# Mutations at the interface of an antibody Fv with a DUF2190 domain-containing protein

The target is a DUF2190 domain-containing protein, or one domain of it: MLTNKRILVANYVAATAIASHQLVAYGDADDQIKTGTGTAGEKLLGASTDATAAIGERADVVLLGPTPVMYGGVVTRGDRIKADAQGRAVAAAEGDVSVGEALISGAVGDIGSVFIGR

The starting Fv is: VH: QVQLQQSGPRLVRPSQTLSLTCAISGDSVTKPFAAWSWIRQSPSRGLEWLGRTFYYDQWTDDYAVSVKSRITVNPDTSRNQFTLQLNSVTPEDTALYYCARTGHDEYRIRHYFAYWGQGTLVTVSS VL: QSALTQPASVSGSPGQSITISCTGTSSDVGGLRFLSWYQQHPDKAPKVLLYEVSKRPSGVSSRFSGSKSGNTASLTISGLQAEDQADYHCSSVLKNNEEVFGGGTKLTVL

Co-folded model of the target and the binder:
Amino acid sequence: MLTNKRILVANYVAATAIASHQLVAYGDADDQIKTGTGTAGEKLLGASTDATAAIGERADVVLLGPTPVMYGGVVTRGDRIKADAQGRAVAAAEGDVSVGEALISGAVGDIGSVFIGR
Amino acid sequence: QVQLQQSGPRLVRPSQTLSLTCAISGDSVTKPFAAWSWIRQSPSRGLEWLGRTFYYDQWTDDYAVSVKSRITVNPDTSRNQFTLQLNSVTPEDTALYYCARTGHDEYRIRHYFAYWGQGTLVTVSS
Amino acid sequence: QSALTQPASVSGSPGQSITISCTGTSSDVGGLRFLSWYQQHPDKAPKVLLYEVSKRPSGVSSRFSGSKSGNTASLTISGLQAEDQADYHCSSVLKNNEEVFGGGTKLTVL
Repeated sequence: MLTNKRILVANYVAATAIASHQLVAYGDADDQIKTGTGTAGEKLLGASTDATAAIGERADVVLLGPTPVMYGGVVTRGDRIKADAQGRAVAAAEGDVSVGEALISGAVGDIGSVFIGR
Repeated sequence: QVQLQQSGPRLVRPSQTLSLTCAISGDSVTKPFAAWSWIRQSPSRGLEWLGRTFYYDQWTDDYAVSVKSRITVNPDTSRNQFTLQLNSVTPEDTALYYCARTGHDEYRIRHYFAYWGQGTLVTVSS
Repeated sequence: QSALTQPASVSGSPGQSITISCTGTSSDVGGLRFLSWYQQHPDKAPKVLLYEVSKRPSGVSSRFSGSKSGNTASLTISGLQAEDQADYHCSSVLKNNEEVFGGGTKLTVL
């Protein structure tokens, strides 16, 4: 059973610069991440925290639980979430691989809330 | 009080780049979630949004599809201003150009244009 | 054609109430949640009257009010005054992140 306070966070090596509250994908090597890009079939790992990381530094990633994420477009509460080209949360279409579910509605430039967890 | 003061040329020749500047007073161009926008107005197309930039830990840009290949909106933190660059202009780019800033709050852009510059009429002709 | 449609003109007499409509013409307008209204006098920049359908910024007269029903937002001006003669524009955010304006409505005060 899930609780409303459970968040799993781990850190990874940044293969790209990681900004706060972005969706992140697996990098090309084990233990690496990169900013999500919304490319078809992209496998998202989770979301960065309020901390940033330069290339080669370690970044914290929320793997499970509710976390702030910047929205990249109109998002309705309950939408499945994927990344846009800038690592922002957008509504996933049917058939898209998603990373979680929007907990609040919003629009481009909002710091929204996404439950990370497939 | 936030004020926006525009400057730039009023005549540009076809195929050249249109450059306009919007100087900001009363707030910082890096104000989080305040989106700095360019909007133009012509008799044939009315008000037309061109693009925006805003800051939160990094700069984020969004541009209208109709001009996306030709437009850049650039913030300048050292001068507290932002600029419009529109490449390869034609006479159809003749319009009254406005800069504007949206509302904002601690966590989001408020999607309305709260502050407007005075307008710059730009004519594109030989 | 704009994703937002407004009547080209409306008119009213001093003291009356008038309503200007703004109708979304496609699903891209997101139910008009971010609909805003602007007043523009000749040779002046637009000035915001309302945002998020019905919210009024500080300094805007309570004579201006907004509502929506379905895909149509409405601006109502009560107690019409001569200085209300202007162009009125609606605007919203599209699902593709573009901002869009309606074609504008010229209000004539008779």

The site centres on target residues S105 to I111, a loop running into a strand, flanked by A19, S20 and M70 to T76. Binder residues carry the prefix VH or VL, and unprefixed residues are the target's. Numbering is sequential along each chain, following no antibody scheme. All structures and binding outcomes here are computed, not measured.

## The surroundings of the target loop

Round 1 tests VH R52S in CDR-H2, where arginine grazes V108. The predicted outcome for target engagement is essentially no change. Serine makes no steady contact and VL F34 gains G106, suggesting that the arginine is dispensable. The starting Fv remains the current lead.

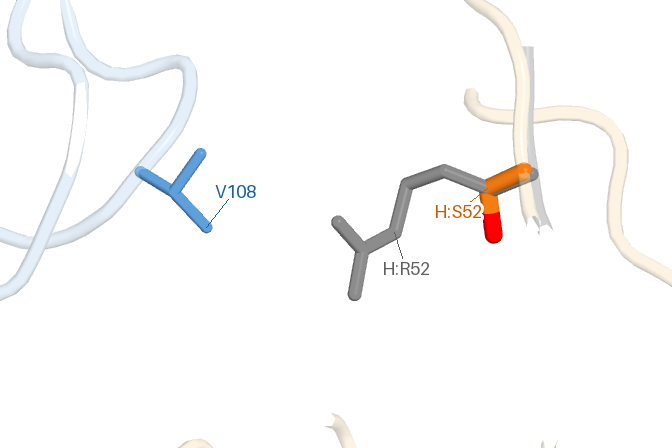
VH R52S near V108, with the old side chain gray, the new one orange and target residues blue. Dashes in these pictures mark polar contacts in a single prediction; the text follows the consensus of the predictions, so the two can differ.

Round 2 tests VL R33H in CDR-L1, where arginine brushes V75, S105 and G106. Following this mutation, the modelled complex is less stable. No reliable pose emerges, and such light contacts do not explain the loss.

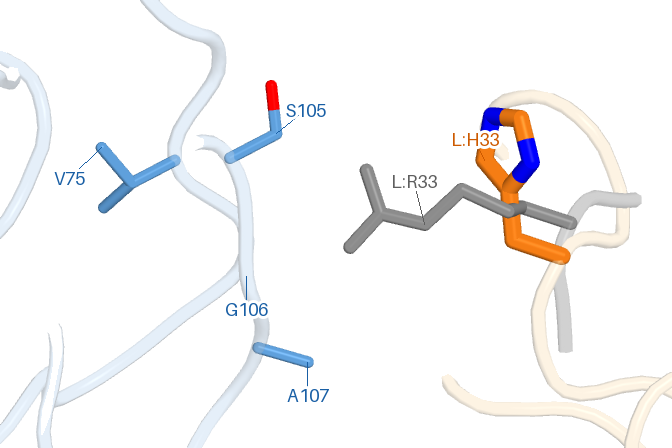
VL R33H with V75, S105, G106 and A107.

Round 3 pairs VH I109V in CDR-H3 with VL V93W in CDR-L3. The isoleucine rests on G109, and the valine just reaches V108. Binding-wise, the variant is predicted to be impaired. Its placement is uncertain; either a shortened contact or crowding by tryptophan could be responsible.

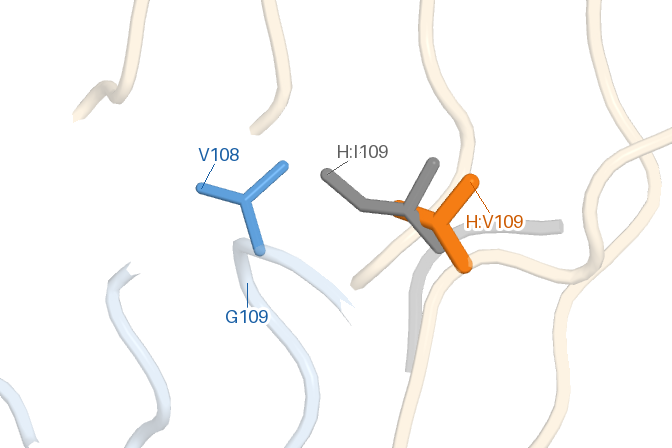
VH I109V with V108 and G109.

Round 4 combines VH R52L, VH R108H and VL N97W. VH R52 grazes V108, VH R108 forms a salt bridge with D110, and VL N97 lies against V108 while hydrogen-bonding to the G72 backbone. The mutations make predicted binding weaker. No dependable pose results, although histidine, being mostly neutral, would probably forfeit the salt bridge.

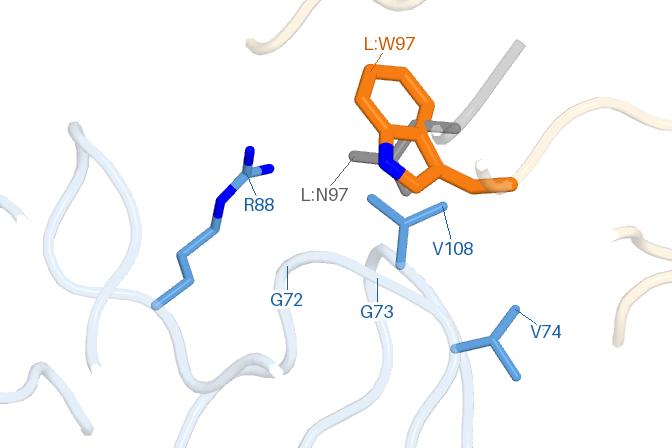
VL N97W with G72, G73, V74, R88 and V108.

Round 5 joins VH F33Y, at a CDR-H1 ring covering M70, G109 and I111, with VH R52F beside V108. The model indicates impaired binding. Without a trustworthy pose, the added hydroxyl and the new ring both remain possible causes.

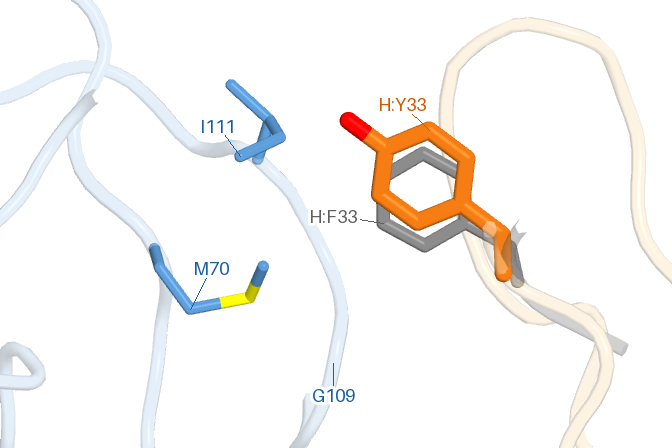
VH F33Y with M70, G109 and I111.

Round 6 tests VL R33Q, again replacing the arginine that skims V75, S105 and G106. The predicted outcome for engagement is a loss. As with histidine, the Fv has no clear placement, so the cause is unresolved.

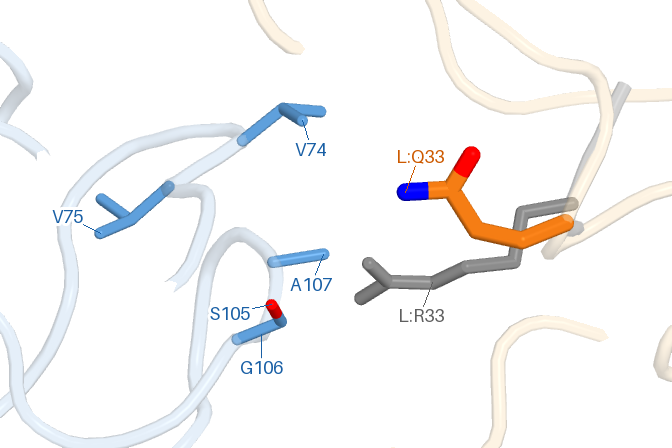
VL R33Q with V74, V75 and S105 to A107.

## CDR-H2 and the surface around S20

Round 7 applies VH Y56F to the starting Fv, whose tyrosine lies against H21, M70 and I111. Following this mutation, the modelled complex is more stable, and the variant becomes the current lead. Phenylalanine keeps all three partners, suggesting that this largely nonpolar patch prefers a ring without a hydroxyl. VH F54 gains V108, VH H111 gains A107 and the VH I109 backbone bonds to D110, while VH F33 and VH F54 release M70.

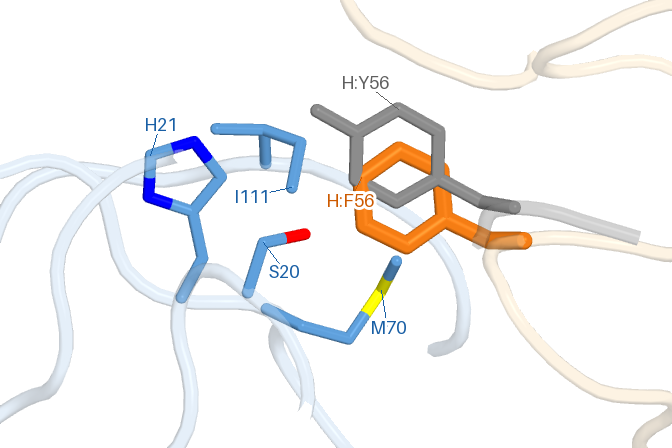
VH Y56F with S20, H21, M70 and I111.

Round 8 pairs VH D57Y with VL R33I. The aspartate hydrogen-bonds to the side chain and backbone of S20, and the arginine now rests on S105. Predicted binding is about unchanged, and neither mutation is kept. Tyrosine trades the bonds for contact with A19, while isoleucine grazes T76; gains and losses may cancel.

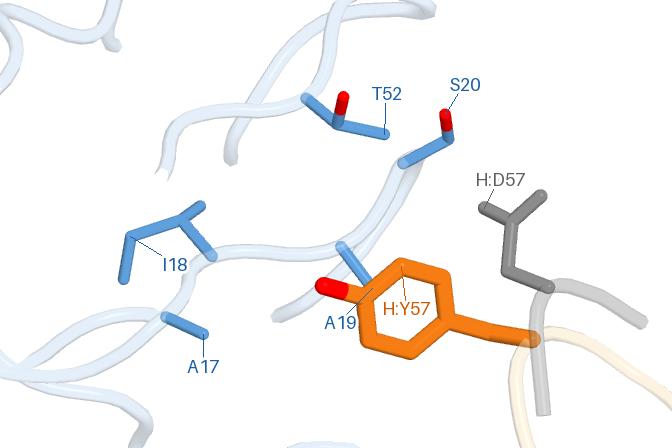
VH D57Y with A17 to S20 and T52.

Round 9 combines VH D57N, at the same S20-bonded aspartate, with VL V93I, at a valine now brushing V74. Together they make predicted binding stronger, and both enter the current lead. Asparagine keeps the bond to the S20 backbone and meets A19, isoleucine reaches A107, and VH H111 loses a bond to D110. Either a neutral amide, easier to bury than a carboxylate, or the added nonpolar contact could explain the gain.

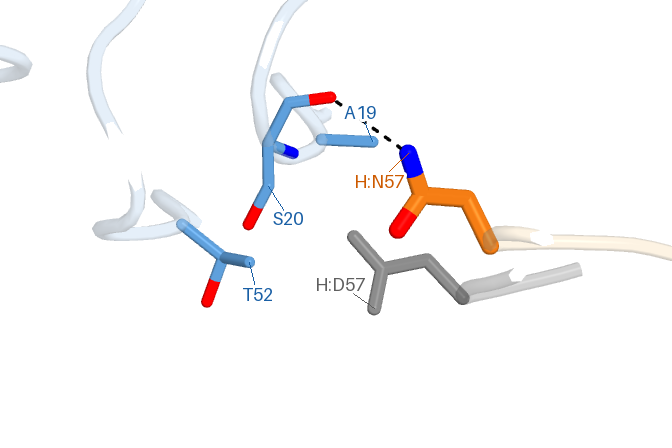
VH D57N with A19, S20 and T52.

Round 10 tests VH F33Y, at the ring on I111, with VH N57F, at the amide engaging A19 and S20. The model indicates impaired binding. Tyrosine retains I111 and VH H111 regains its D110 bond, but phenylalanine lies on A19 and T52 without bonding to S20. That missing bond may matter, although tyrosine here is tolerated in round 8; the hydroxyl of VH Y33 is also suspect.

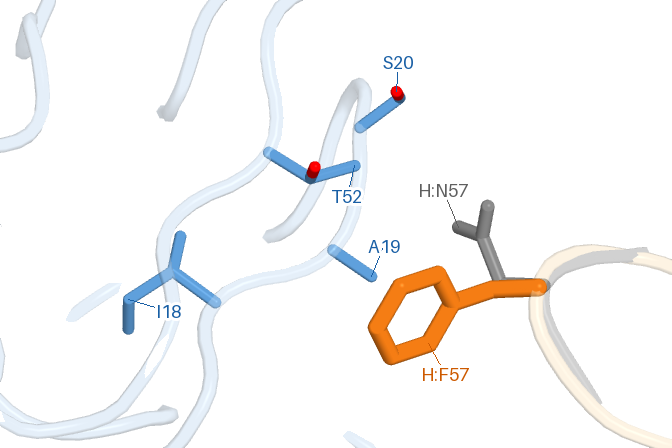
VH N57F with I18, A19, S20 and T52.

## CDR-H3 and the strand at I111

Round 11 tests VH Y107G. The tyrosine touches M1 and L2, bonds to the M1 backbone, and pairs its own backbone with that of I111. The predicted outcome for engagement is little change. Glycine keeps only the I111 bond, suggesting that the ring adds little.

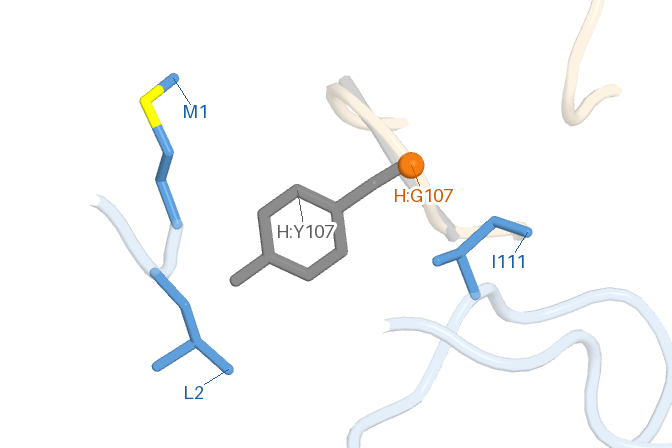
VH Y107G with M1, L2 and I111.

Round 12 tests VH Y107H at the same tyrosine, which the current lead retains. Following this mutation, the modelled complex is about equally stable. Again only the I111 backbone bond persists, consistent with a position that works through its main chain. The tyrosine stays.

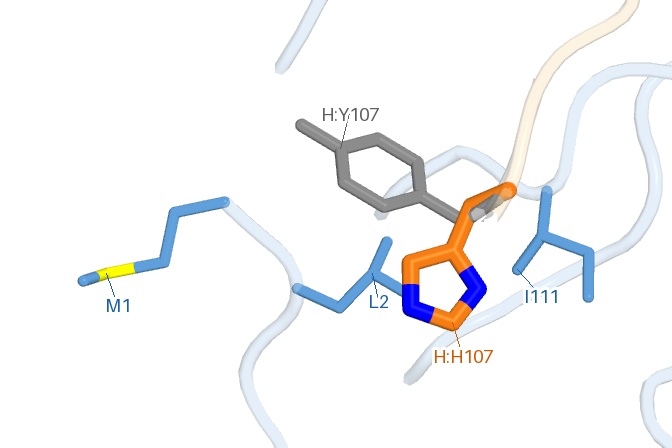
VH Y107H with M1, L2 and I111.

## CDR-H3 and the VL loops around S105 to V108

Round 13 pairs VH R110H, at a residue without steady target contact, with VL R33L, at the arginine on S105. Binding-wise, the variant is predicted to be roughly unchanged, and it is not kept. Histidine stays unengaged and leucine skims T76 and S105. VH Y107 loses its packing with M1 and L2, and VH H111 with A107, apparently at little net cost.

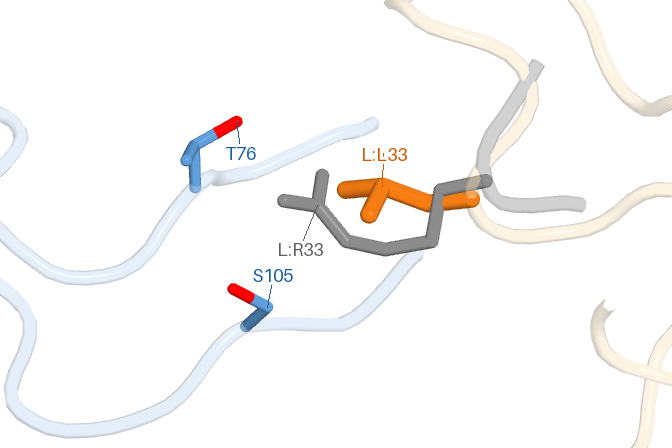
VL R33L with T76 and S105.

Round 14 combines VH H104G, VL V29G and VL R33L. Of the old residues, only the arginine steadily touches the target, at S105. The mutations make predicted binding stronger, and all enter the current lead. Neither glycine engages the target, and leucine again skims T76 and S105; VH Y107 gains packing with I111 while VH H111 loses A107. Since the leucine brings no evident gain in round 13, one or both glycines may help by letting their loops settle differently.

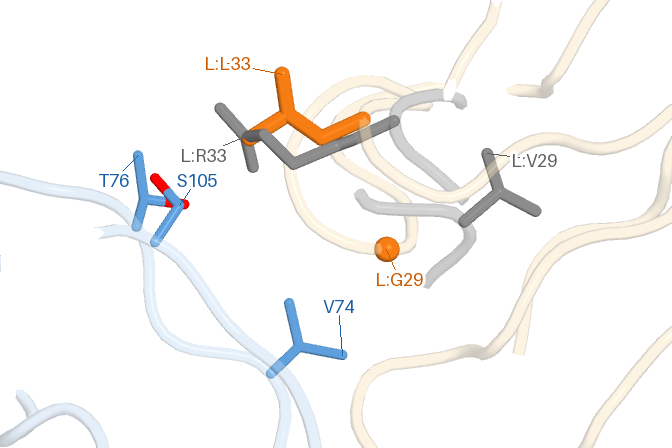
VL R33L and VL V29G with V74, T76 and S105.

Round 15 pairs VL G29R, at the unengaged glycine, with VL F34D, at a ring spanning S105, G106 and A107. The model indicates severely impaired binding. Aspartate scarcely reaches A107, arginine only brushes V74 and T76, and VH R108 loses its bond to the S105 backbone. Replacing a broad aromatic surface with a small charged group is the likeliest cause, though it is not tested alone.

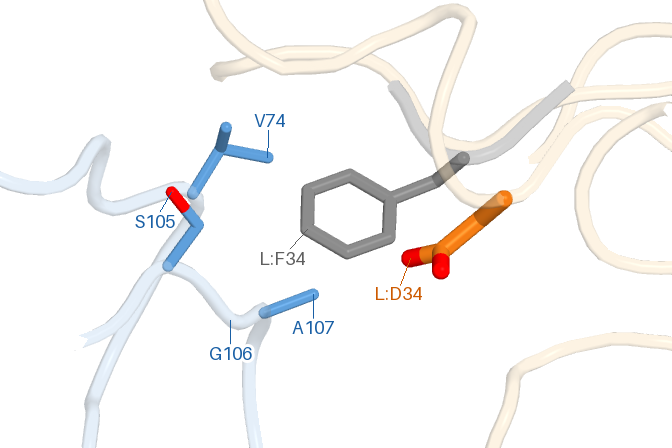
VL F34D with V74, S105, G106 and A107.

Round 16 combines VL L33N, at the leucine skimming T76 and S105, with VL N97D, at the amide engaging G72 and V108. The predicted outcome for engagement is a loss. VL N33 makes no steady contact, and VL D97 keeps V108 but loses the G72 bond, plausibly because a carboxylate cannot donate a hydrogen to a backbone carbonyl. Either mutation may contribute.

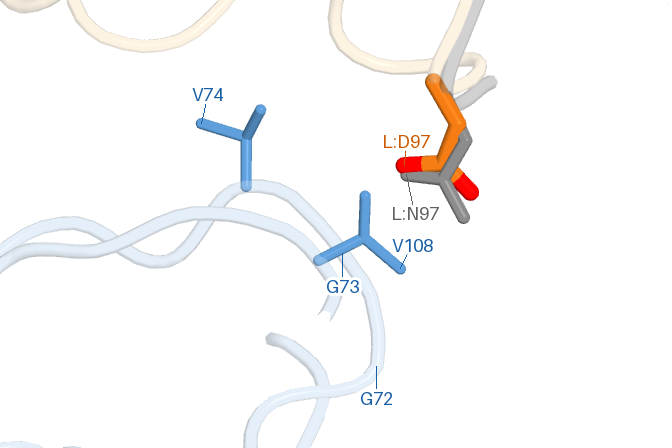
VL N97D with G72, G73, V74 and V108.

Round 17 pairs VH I109S with VH H111R. The isoleucine covers G109 and bonds through its backbone to D110; the histidine lies against V108 and bonds to its backbone. Following these mutations, the modelled complex is less stable. Serine bonds to D110 but leaves G109, arginine keeps V108 and its bond only in the sense of the backbone link while packing on A107, and VL I93 gains V74. VH Y107 loses I111 and VH R108 its packing with D110, suggesting that CDR-H3 shifts away from the strand.

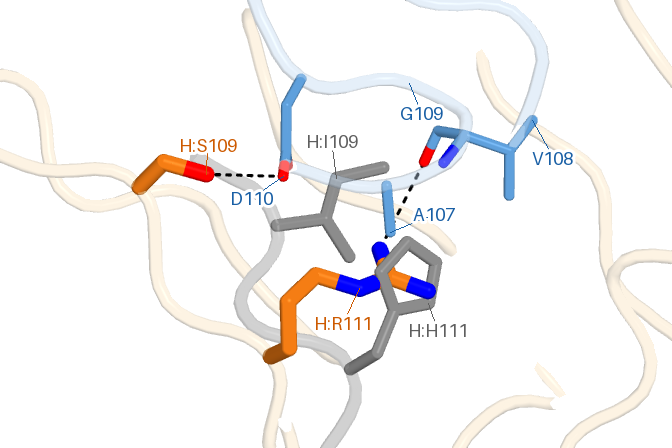
VH H111R and VH I109S with A107 to D110.

## The interface as a whole

The best design is the lead from round 14, predicted to bind far better than the starting Fv. It carries Y56F, D57N and H104G in VH, and V29G, R33L and V93I in VL: VH: QVQLQQSGPRLVRPSQTLSLTCAISGDSVTKPFAAWSWIRQSPSRGLEWLGRTFYFNQWTDDYAVSVKSRITVNPDTSRNQFTLQLNSVTPEDTALYYCARTGGDEYRIRHYFAYWGQGTLVTVSS VL: QSALTQPASVSGSPGQSITISCTGTSSDGGGLLFLSWYQQHPDKAPKVLLYEVSKRPSGVSSRFSGSKSGNTASLTISGLQAEDQADYHCSSILKNNEEVFGGGTKLTVL

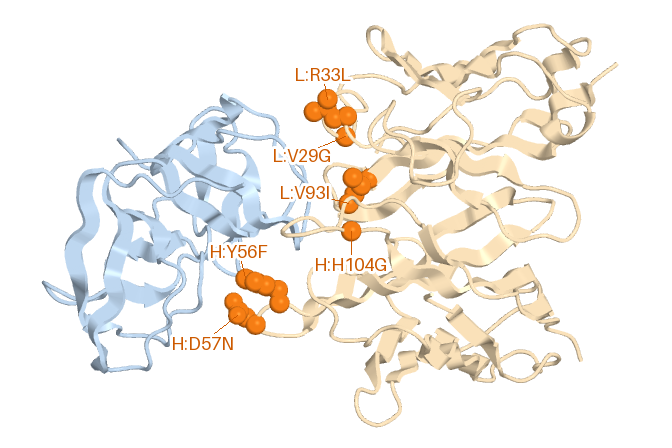
The final complex, with the target pale blue, the binder pale orange and mutated side chains as orange spheres.

The predictions favor nonpolar cover over the target's loop and strand: aromatic rings at VH 33, 54 and 56 around M70, V108, G109 and I111, another at VL 34 across S105 to A107, and isoleucines at VH 109 and VL 93. They also favor a positive charge at VH 108 facing D110, and hydrogen bonds from VH N57, VH H111 and VL N97 to the backbones of S20, V108 and G72, respectively. VH 107 appears to need mainly its backbone, and glycine at VH 104 or VL 29 may help indirectly.

The predictions disfavor histidine or glutamine at VL 33 in the starting Fv, and a hydroxyl on the VH 56 ring. On the less certain evidence of combined mutations, they also argue against tyrosine at VH 33, smaller residues at VH 109, tryptophan at VL 93 or 97, and aspartate at VL 97 or, especially, VL 34.